# Mutations in a minibinder against AdhR

The target was the bacterial HTH-type transcriptional regulator AdhR.

Target sequence: MNTFYRITDIAQRTGLSAHTLRYYERIGLMDVVARKNGHRVYSDDDVRWLEFVLRLRSTGMSIARMLRYAELRRLGETLESVHGRREMLIEHARHVCEEMAALSGHLSVLNDKIERYTDIESRLNHEKDAQNDHPKLNPTRHS

Starting binder sequence: NDISKEDEKLIDKFLKLLGENFGDSEDDEEADKVMFEFIEKYLKEPGSNDDELLKDFLEKLIKLKEKRKKQ

Folding the sequences together gives this model.
């Protein structure tokens, strides 16, 4: 199936500006995009590659490392290319795992604070309800 | 040729702002040239003359925007 996309279609679907897409081509992150009647036309392969790039970027891969990956990709299915790309993905996956562990720790601290403020808010609401509904005697709450 | 993560985020933000201010068109060689030259000069000597580069960049963008309003 030979579907062609214009740069404005790609910009809309990815949330990237057309200027970003042309910059990616300029620096070699995208291969030189085909032209039809003077306008860029993106193939399905171009879209799949760009979506992959965006996934790696969103998980913290630098542009410099993506450029190295793109260089290897252009070598095709040689041992050098496949090995190099595989090793880069293994290392990136390790970094993602490390960040997930760190975020999990931060989330635990947040959850502890949320629990504490939930308890405080419940106590304050109970005191407010007791003040409005039952004059003068202490509401009692354990914990 | 290693770009810091802070610089990458800044470049991404500028490229996005260019789209917001000049629109997403099939081609915008004039705006791209202004932006890409700024990025390339910035990356050559990070931290050197940043204020002058930014001022020159902004002046060129304002000029380009004014030119398009007259068209």

All structures and rankings here came from computed predictions of the interface, not from measurements of binding.

## Round 1: glutamate in place of Leu15, valine in place of Leu43

Leu15, in the binder's first helix, lay against target His19, Thr20 and Tyr23, and its backbone hydrogen-bonded to Ser17. Leu43, in the second helix, only grazed target Tyr23.

The variant ranked far below the starting design, which remained the incumbent. No reliable complex was predicted. Burying a charge where leucine had fitted was a likely cause, although the valine may have contributed.

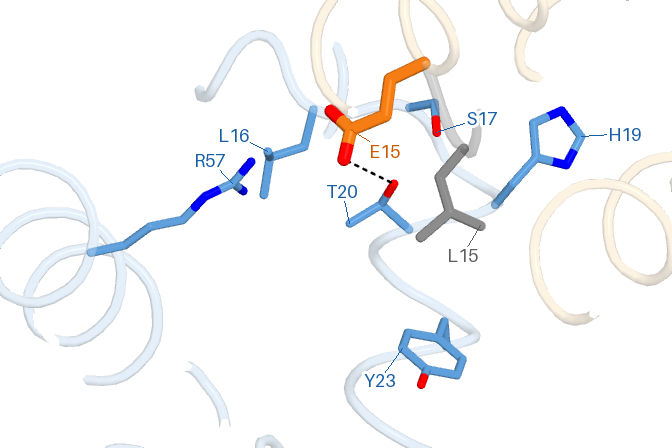
Glutamate (orange) in place of Leu15 (gray), with target residues including His19, Thr20 and Tyr23 in blue. Throughout, dashed lines are the polar contacts of just the one model drawn; the discussion ignores those that don't recur across predictions.

## Round 2: glutamate in place of Asp32, phenylalanine in place of Ile39

Both positions lay in the second helix. Asp32 hydrogen-bonded to target His19 and formed a salt bridge with Arg22, while Ile39 rested on target Tyr23.

This pair ranked far worse and could not be placed confidently on the target. Both replacements are larger, so either may have crowded a closely fitted helix face.

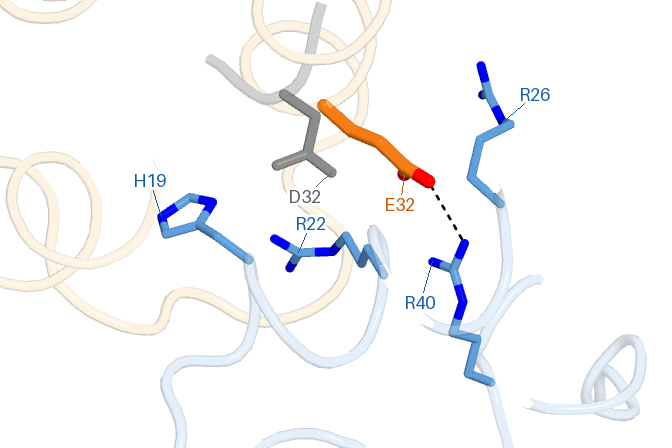
Glutamate in place of Asp32, near target His19, Arg22, Arg26 and Arg40.

## Round 3: proline in place of Gly23, aspartate in place of Glu29

Gly23, in the loop between those helices, made a backbone hydrogen bond to target His19. Glu29, early in the second helix, had no lasting contact.

The design ranked higher and became the incumbent. Pro23 only brushed target His19, but binder Asp29 now lay against that histidine and the backbone of binder Phe22 hydrogen-bonded to it. The loop also gained hydrogen bonds to target Thr8 and Arg22. Proline restricts the backbone and may have steadied the loop, though neither mutation was tested alone.

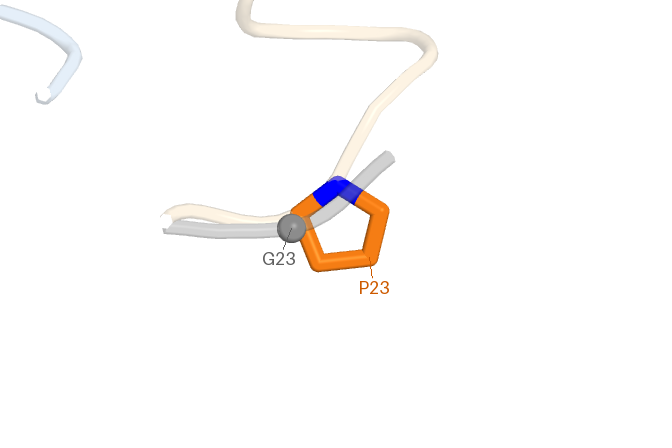
Proline in place of Gly23, with no target residue near enough to draw.

## Round 4: aspartate in place of Glu26, glutamate in place of Asp27

In the loop, Glu26 formed a salt bridge with target Arg6 and a hydrogen bond with Thr8. Binder Asp27 hydrogen-bonded to target His39 and, through its backbone, to Arg22.

The exchange was predicted to be harmless, but was not kept. Asp26 reproduced the glutamate's contacts, while Glu27 lost the bond to target His39. Preserving both negative charges probably limited the effect.

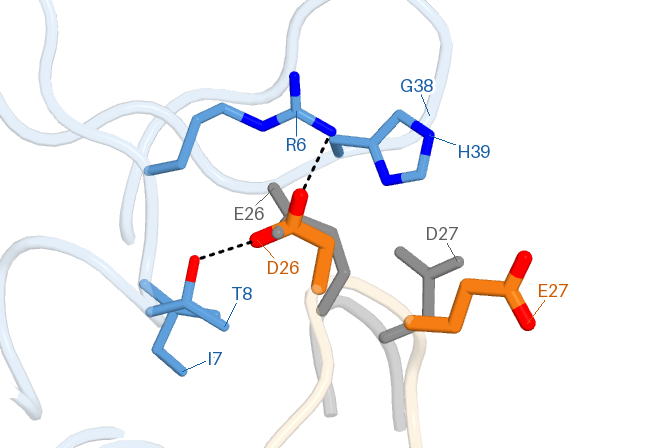
Aspartate in place of Glu26 and glutamate in place of Asp27, near target Arg6, Thr8 and His39.

## Round 5: alanine in place of Gly19, aspartate in place of Lys33

Gly19, in the first helix, lightly touched target Ser17 and His19. Lys33, in the second, had no regular partner.

The variant ranked about level with the incumbent, which stayed. Neither new side chain gained a contact. Shifts in the loop, including a salt bridge gained with target Arg40 and hydrogen bonds lost with Thr8 and Arg22, may have cancelled out.

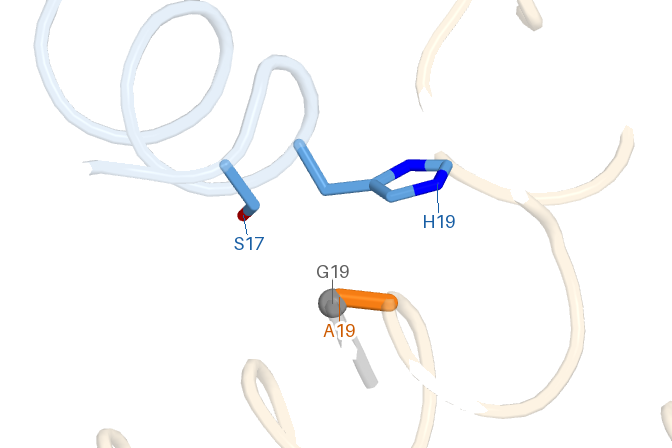
Alanine in place of Gly19, beside target Ser17 and His19.

## Round 6: glutamine in place of Ile11, tyrosine in place of Leu15

Ile11 and Leu15, a turn apart on the first helix, both leaned on target Tyr23.

Together the mutations were predicted to be very harmful, and no trustworthy pose emerged. Polar glutamine may have weakened the nonpolar cover over that ring, but this round could not separate its effect from that of the bulkier tyrosine.

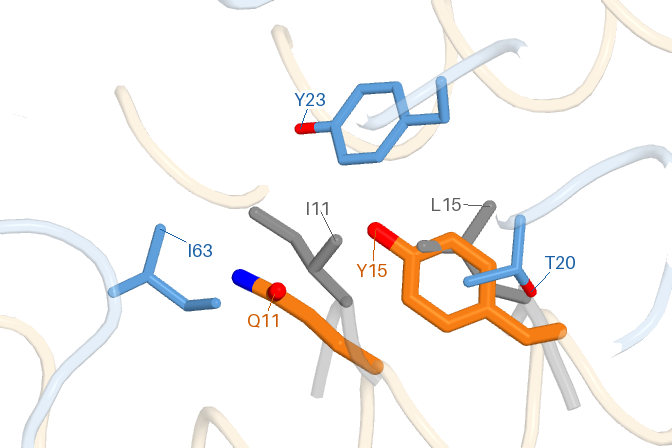
Glutamine in place of Ile11 and tyrosine in place of Leu15, near target Thr20, Tyr23 and Ile63.

## Round 7: alanine in place of Gly19, aspartate in place of Glu26

Gly19 still skimmed target Ser17 and His19, and binder Glu26 still held target Arg6 and Thr8.

This combination ranked better and was carried forward. Contacts at both positions were unchanged. Elsewhere, binder Lys5 reached target Ser62 and binder Leu15 reached target Thr20, while binder Asp12 lost its salt bridge to target Arg57. Alanine favors a helix more than glycine does, but each mutation had already appeared in a neutral pair, and the contacts did not clearly explain the gain.

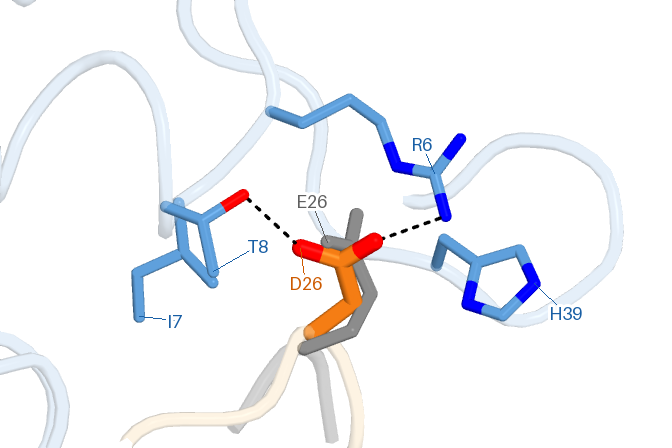
Aspartate in place of Glu26, near target Arg6, Ile7, Thr8 and His39.

## Round 8: valine in place of Ile3, serine in place of Asp26

Ile3, near the binder's N-terminus, made glancing contact with target Ile63, Ala64 and Leu67. Binder Asp26 bonded to target Arg6 and Thr8.

The result ranked lower. Val3 had no steady contact, Ser26 merely brushed target Arg22, and binder Asp24 let go of target Ser17 and Ala18. Removing the acid plausibly loosened the loop, though valine may have shared the blame.

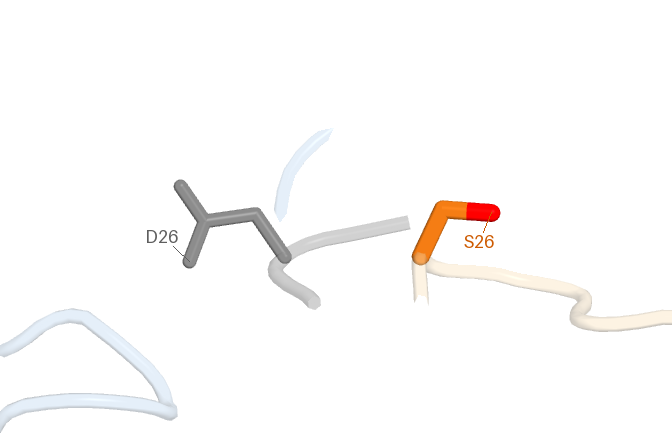
Serine in place of Asp26, with the old binder overlaid on the new pose and no target residue near enough to draw.

## Round 9: glutamate in place of Ile3, tryptophan in place of Asp26

In the incumbent, Ile3 bordered the nonpolar patch around target Ile63, and Asp26 paired with target Arg6.

The variant ranked much lower, with no dependable binding pose. Tryptophan removed a charge and added bulk, while glutamate put a charge beside nonpolar residues. Either could have disrupted the fit.

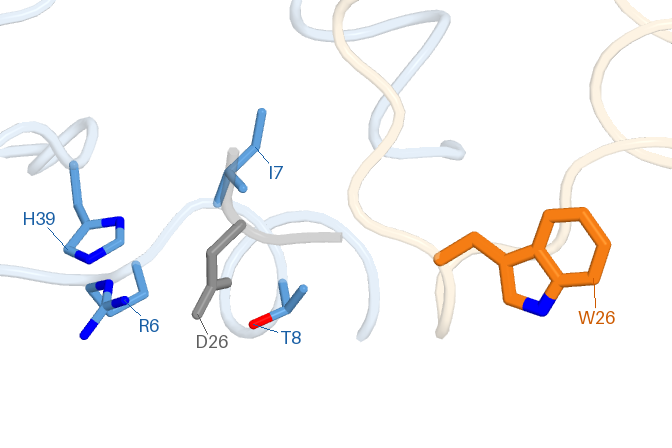
Tryptophan in place of Asp26, overlaid on the earlier design's pose near target Arg6, Ile7, Thr8 and His39.

## Round 10: valine in place of Ile11, leucine in place of Phe36

Ile11 touched target Tyr23, and Phe36, in the binder's second helix, spanned target Arg22, Tyr23 and Arg26.

Shrinking both was predicted to be harmful. Val11 kept its contact, but Leu36 reached only target Arg26, and binder Asp26 lost its hydrogen bond to target Thr8. Thinner coverage of target Tyr23 was a plausible cause.

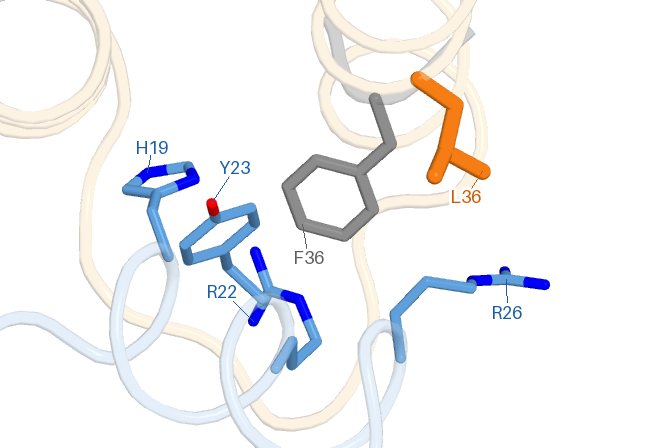
Leucine in place of Phe36, near target His19, Arg22, Tyr23 and Arg26.

## Round 11: serine in place of Lys5, glutamine in place of Glu8

Early in the first helix, Lys5 hydrogen-bonded to the backbone of target Gly60 and touched Ser62, but sat near the like charge of Arg57. Binder Glu8 formed a salt bridge with that arginine and contacted target Ser62 and Ile63.

The ranking hardly moved, so the incumbent stayed. Ser5 just grazed target Ser62. Gln8 gave up the salt bridge, but still touched target Ile63 and hydrogen-bonded to Tyr23. That bond and the relief of charge repulsion may have offset the losses.

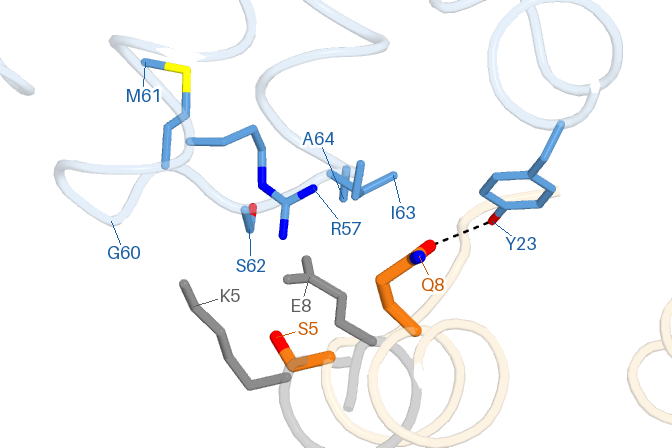
Serine in place of Lys5 and glutamine in place of Glu8, near target Tyr23, Arg57, Gly60, Ser62 and Ile63.

## Round 12: leucine in place of Asp32, tyrosine in place of Phe36

Asp32 bonded to target His19 and Arg22. One helical turn away, binder Phe36 covered target Arg22, Tyr23 and Arg26.

These mutations ranked far worse and left the pose uncertain. Leucine cannot make the aspartate's polar bonds, and tyrosine adds a hydroxyl that needs room and a partner. Together with round 2, this suggested that Asp32 mattered, although both rounds carried a second mutation.

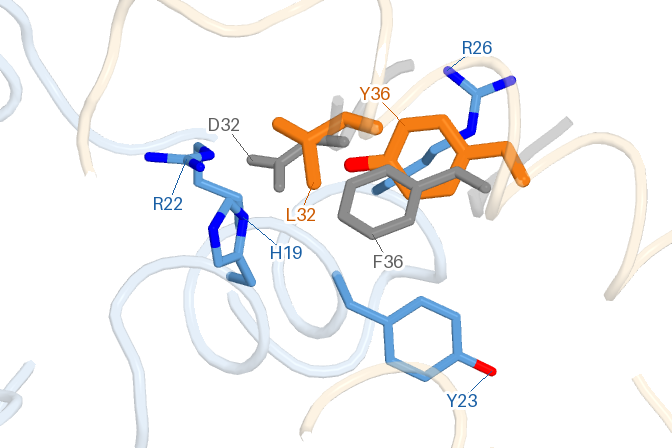
Leucine in place of Asp32 and tyrosine in place of Phe36, near target His19, Arg22, Tyr23 and Arg26.

## Round 13: methionine in place of Leu18, threonine in place of Asp29

Leu18, in the first helix, and Asp29, in the second, both lay against target His19.

The pair ranked worse than the incumbent. Met18 kept its contact and added a backbone hydrogen bond to the histidine, whereas Thr29 made no steady contact and binder Asp32 sat less closely against target Arg22. Losing an acid near this basic surface may have outweighed the new bond.

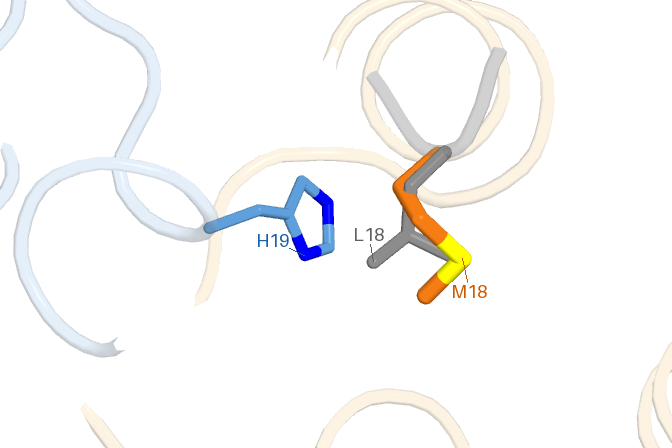
Methionine in place of Leu18, beside target His19.

## Round 14: histidine in place of Leu15, serine in place of Asp24

Leu15 rested on target Thr20 and Tyr23. In the binder's loop, Asp24 touched target Ser17 and Ala18 and hydrogen-bonded to the latter's backbone.

The design ranked far lower. His15 retained the leucine's contacts and added target His19, Ser24 kept only the hydrogen bond, and target Arg57 switched from binder Glu8 to Asp12. Aspartate suits the exposed backbone amides at the start of a target helix, so serine may have been a poor substitute. Burying a polar histidine could also have been costly.

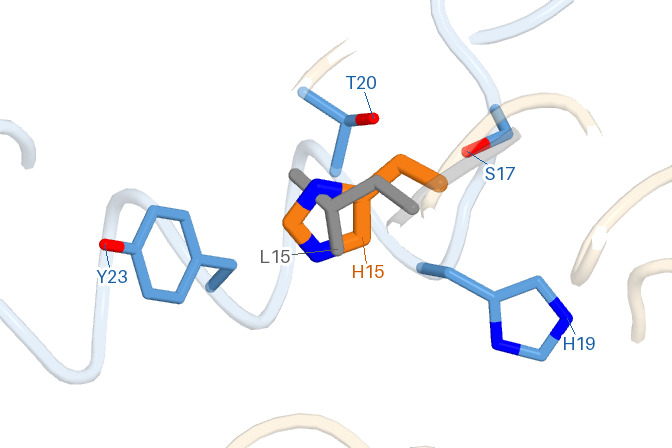
Histidine in place of Leu15, near target Ser17, His19, Thr20 and Tyr23.

## Round 15: tyrosine in place of Leu15, glutamate in place of Asp28

Leu15 again lay on target Thr20 and Tyr23, while Asp28, in the binder's loop, formed a salt bridge with target Arg40.

The mutations were predicted to be harmless and were not adopted. Tyr15 contacted target His19, Thr20 and Tyr23, and Glu28 paired with target Arg35 as well as Arg40. Against that, binder Phe36 lost target Arg22 and binder Ile39 lost target Tyr23. Tyrosine could evidently fit here, which cast suspicion on the glutamine in round 6, although the surrounding sequence differed.

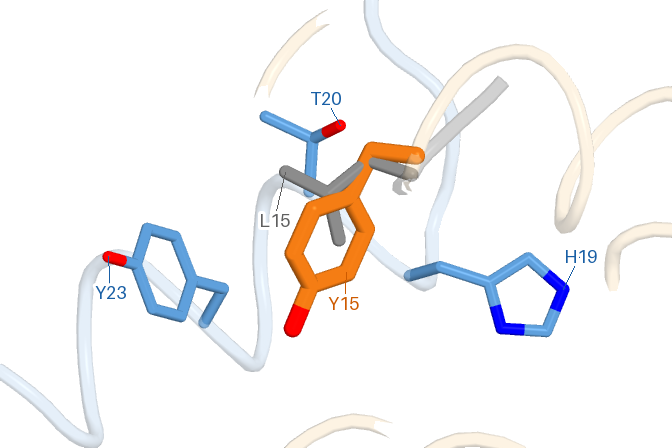
Tyrosine in place of Leu15, near target His19, Thr20 and Tyr23.

## Round 16: aspartate in place of Lys33, methionine in place of Phe36

Lys33 still lacked a partner, and Phe36 still lay across target Arg22, Tyr23 and Arg26.

Predicted to be helpful, this pair gave the new incumbent. Asp33 formed a salt bridge with target Arg26, and Met36 touched both that arginine and target Tyr23. Binder Asp26 moved from target Arg6 and Thr8 to Ile7 and Arg40. Asp33 had found no partner alongside phenylalanine in round 5, so flexible methionine may have allowed the bridge while keeping the tyrosine contact that leucine lost in round 10.

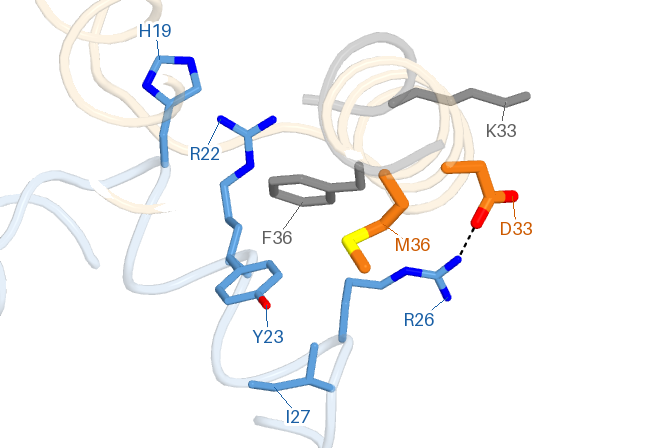
Aspartate in place of Lys33 and methionine in place of Phe36, near target Arg22, Tyr23, Arg26 and Ile27.

## Round 17: glutamate in place of Asp27, methionine in place of Glu40

The backbone of loop residue Asp27 hydrogen-bonded to target Arg40. Binder Glu40, in the second helix, by now had no persistent contact.

The variant ranked about the same and was set aside. The Glu27 backbone bonded to target Arg22, Met40 found no partner, and binder Asp26 returned to target Arg6 and Thr8. The loop seemed to have alternative arrangements of similar merit.

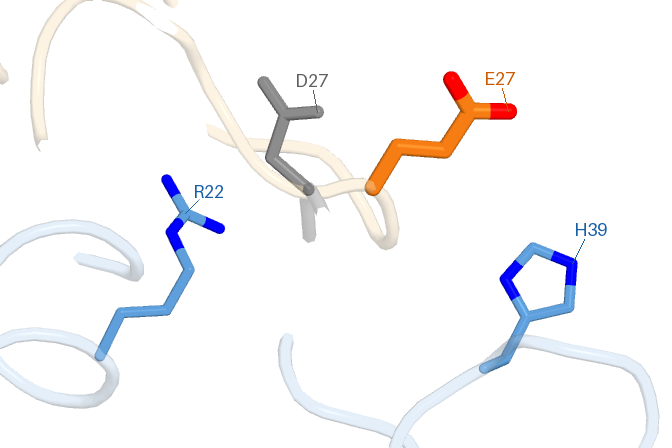
Glutamate in place of Asp27, near target Arg22 and His39.

## The final design and its mutations

The best design was the incumbent from round 16, which ranked far higher than the start and had a confidently predicted interface.

Final sequence: NDISKEDEKLIDKFLKLLAENFPDSDDDDEADDVMMEFIEKYLKEPGSNDDELLKDFLEKLIKLKEKRKKQ

It carried Pro23 and Asp29 from round 3, Ala19 and Asp26 from round 7, and Asp33 and Met36 from round 16.

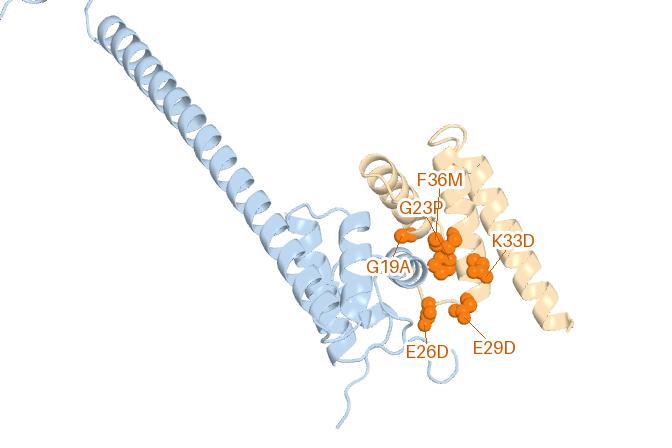
The final complex, with the target pale blue, the binder pale orange and side chains that differ from the start as orange spheres.

## What the predictions favored against AdhR

The predictions favored a largely nonpolar surface around target His19, Thr20 and Tyr23, supplied by binder Ile11, Leu15, Leu18, Met35, Met36 and Ile39. Position 15 accepted tyrosine in one pairing, and position 36 did best as methionine alongside Asp33.

They also favored acids facing the target's arginines. In the final model, binder Asp26 paired with target Arg40, Asp29 with Arg35, Asp32 with Arg22 and Arg40, and Asp33 with Arg26. Binder Asp24 hydrogen-bonded to the backbone of target Ala18 and His19. Binder positions 5 and 8, near target Arg57 and Ser62, tolerated neutral polar side chains.

Because mutations came in pairs, individual blame remained an inference. The rankings argued against glutamine at binder position 11, glutamate or histidine at 15, removing the acids at 24, 26, 29 or 32, shrinking 11 and 36 together, and enlarging 32 and 39 together.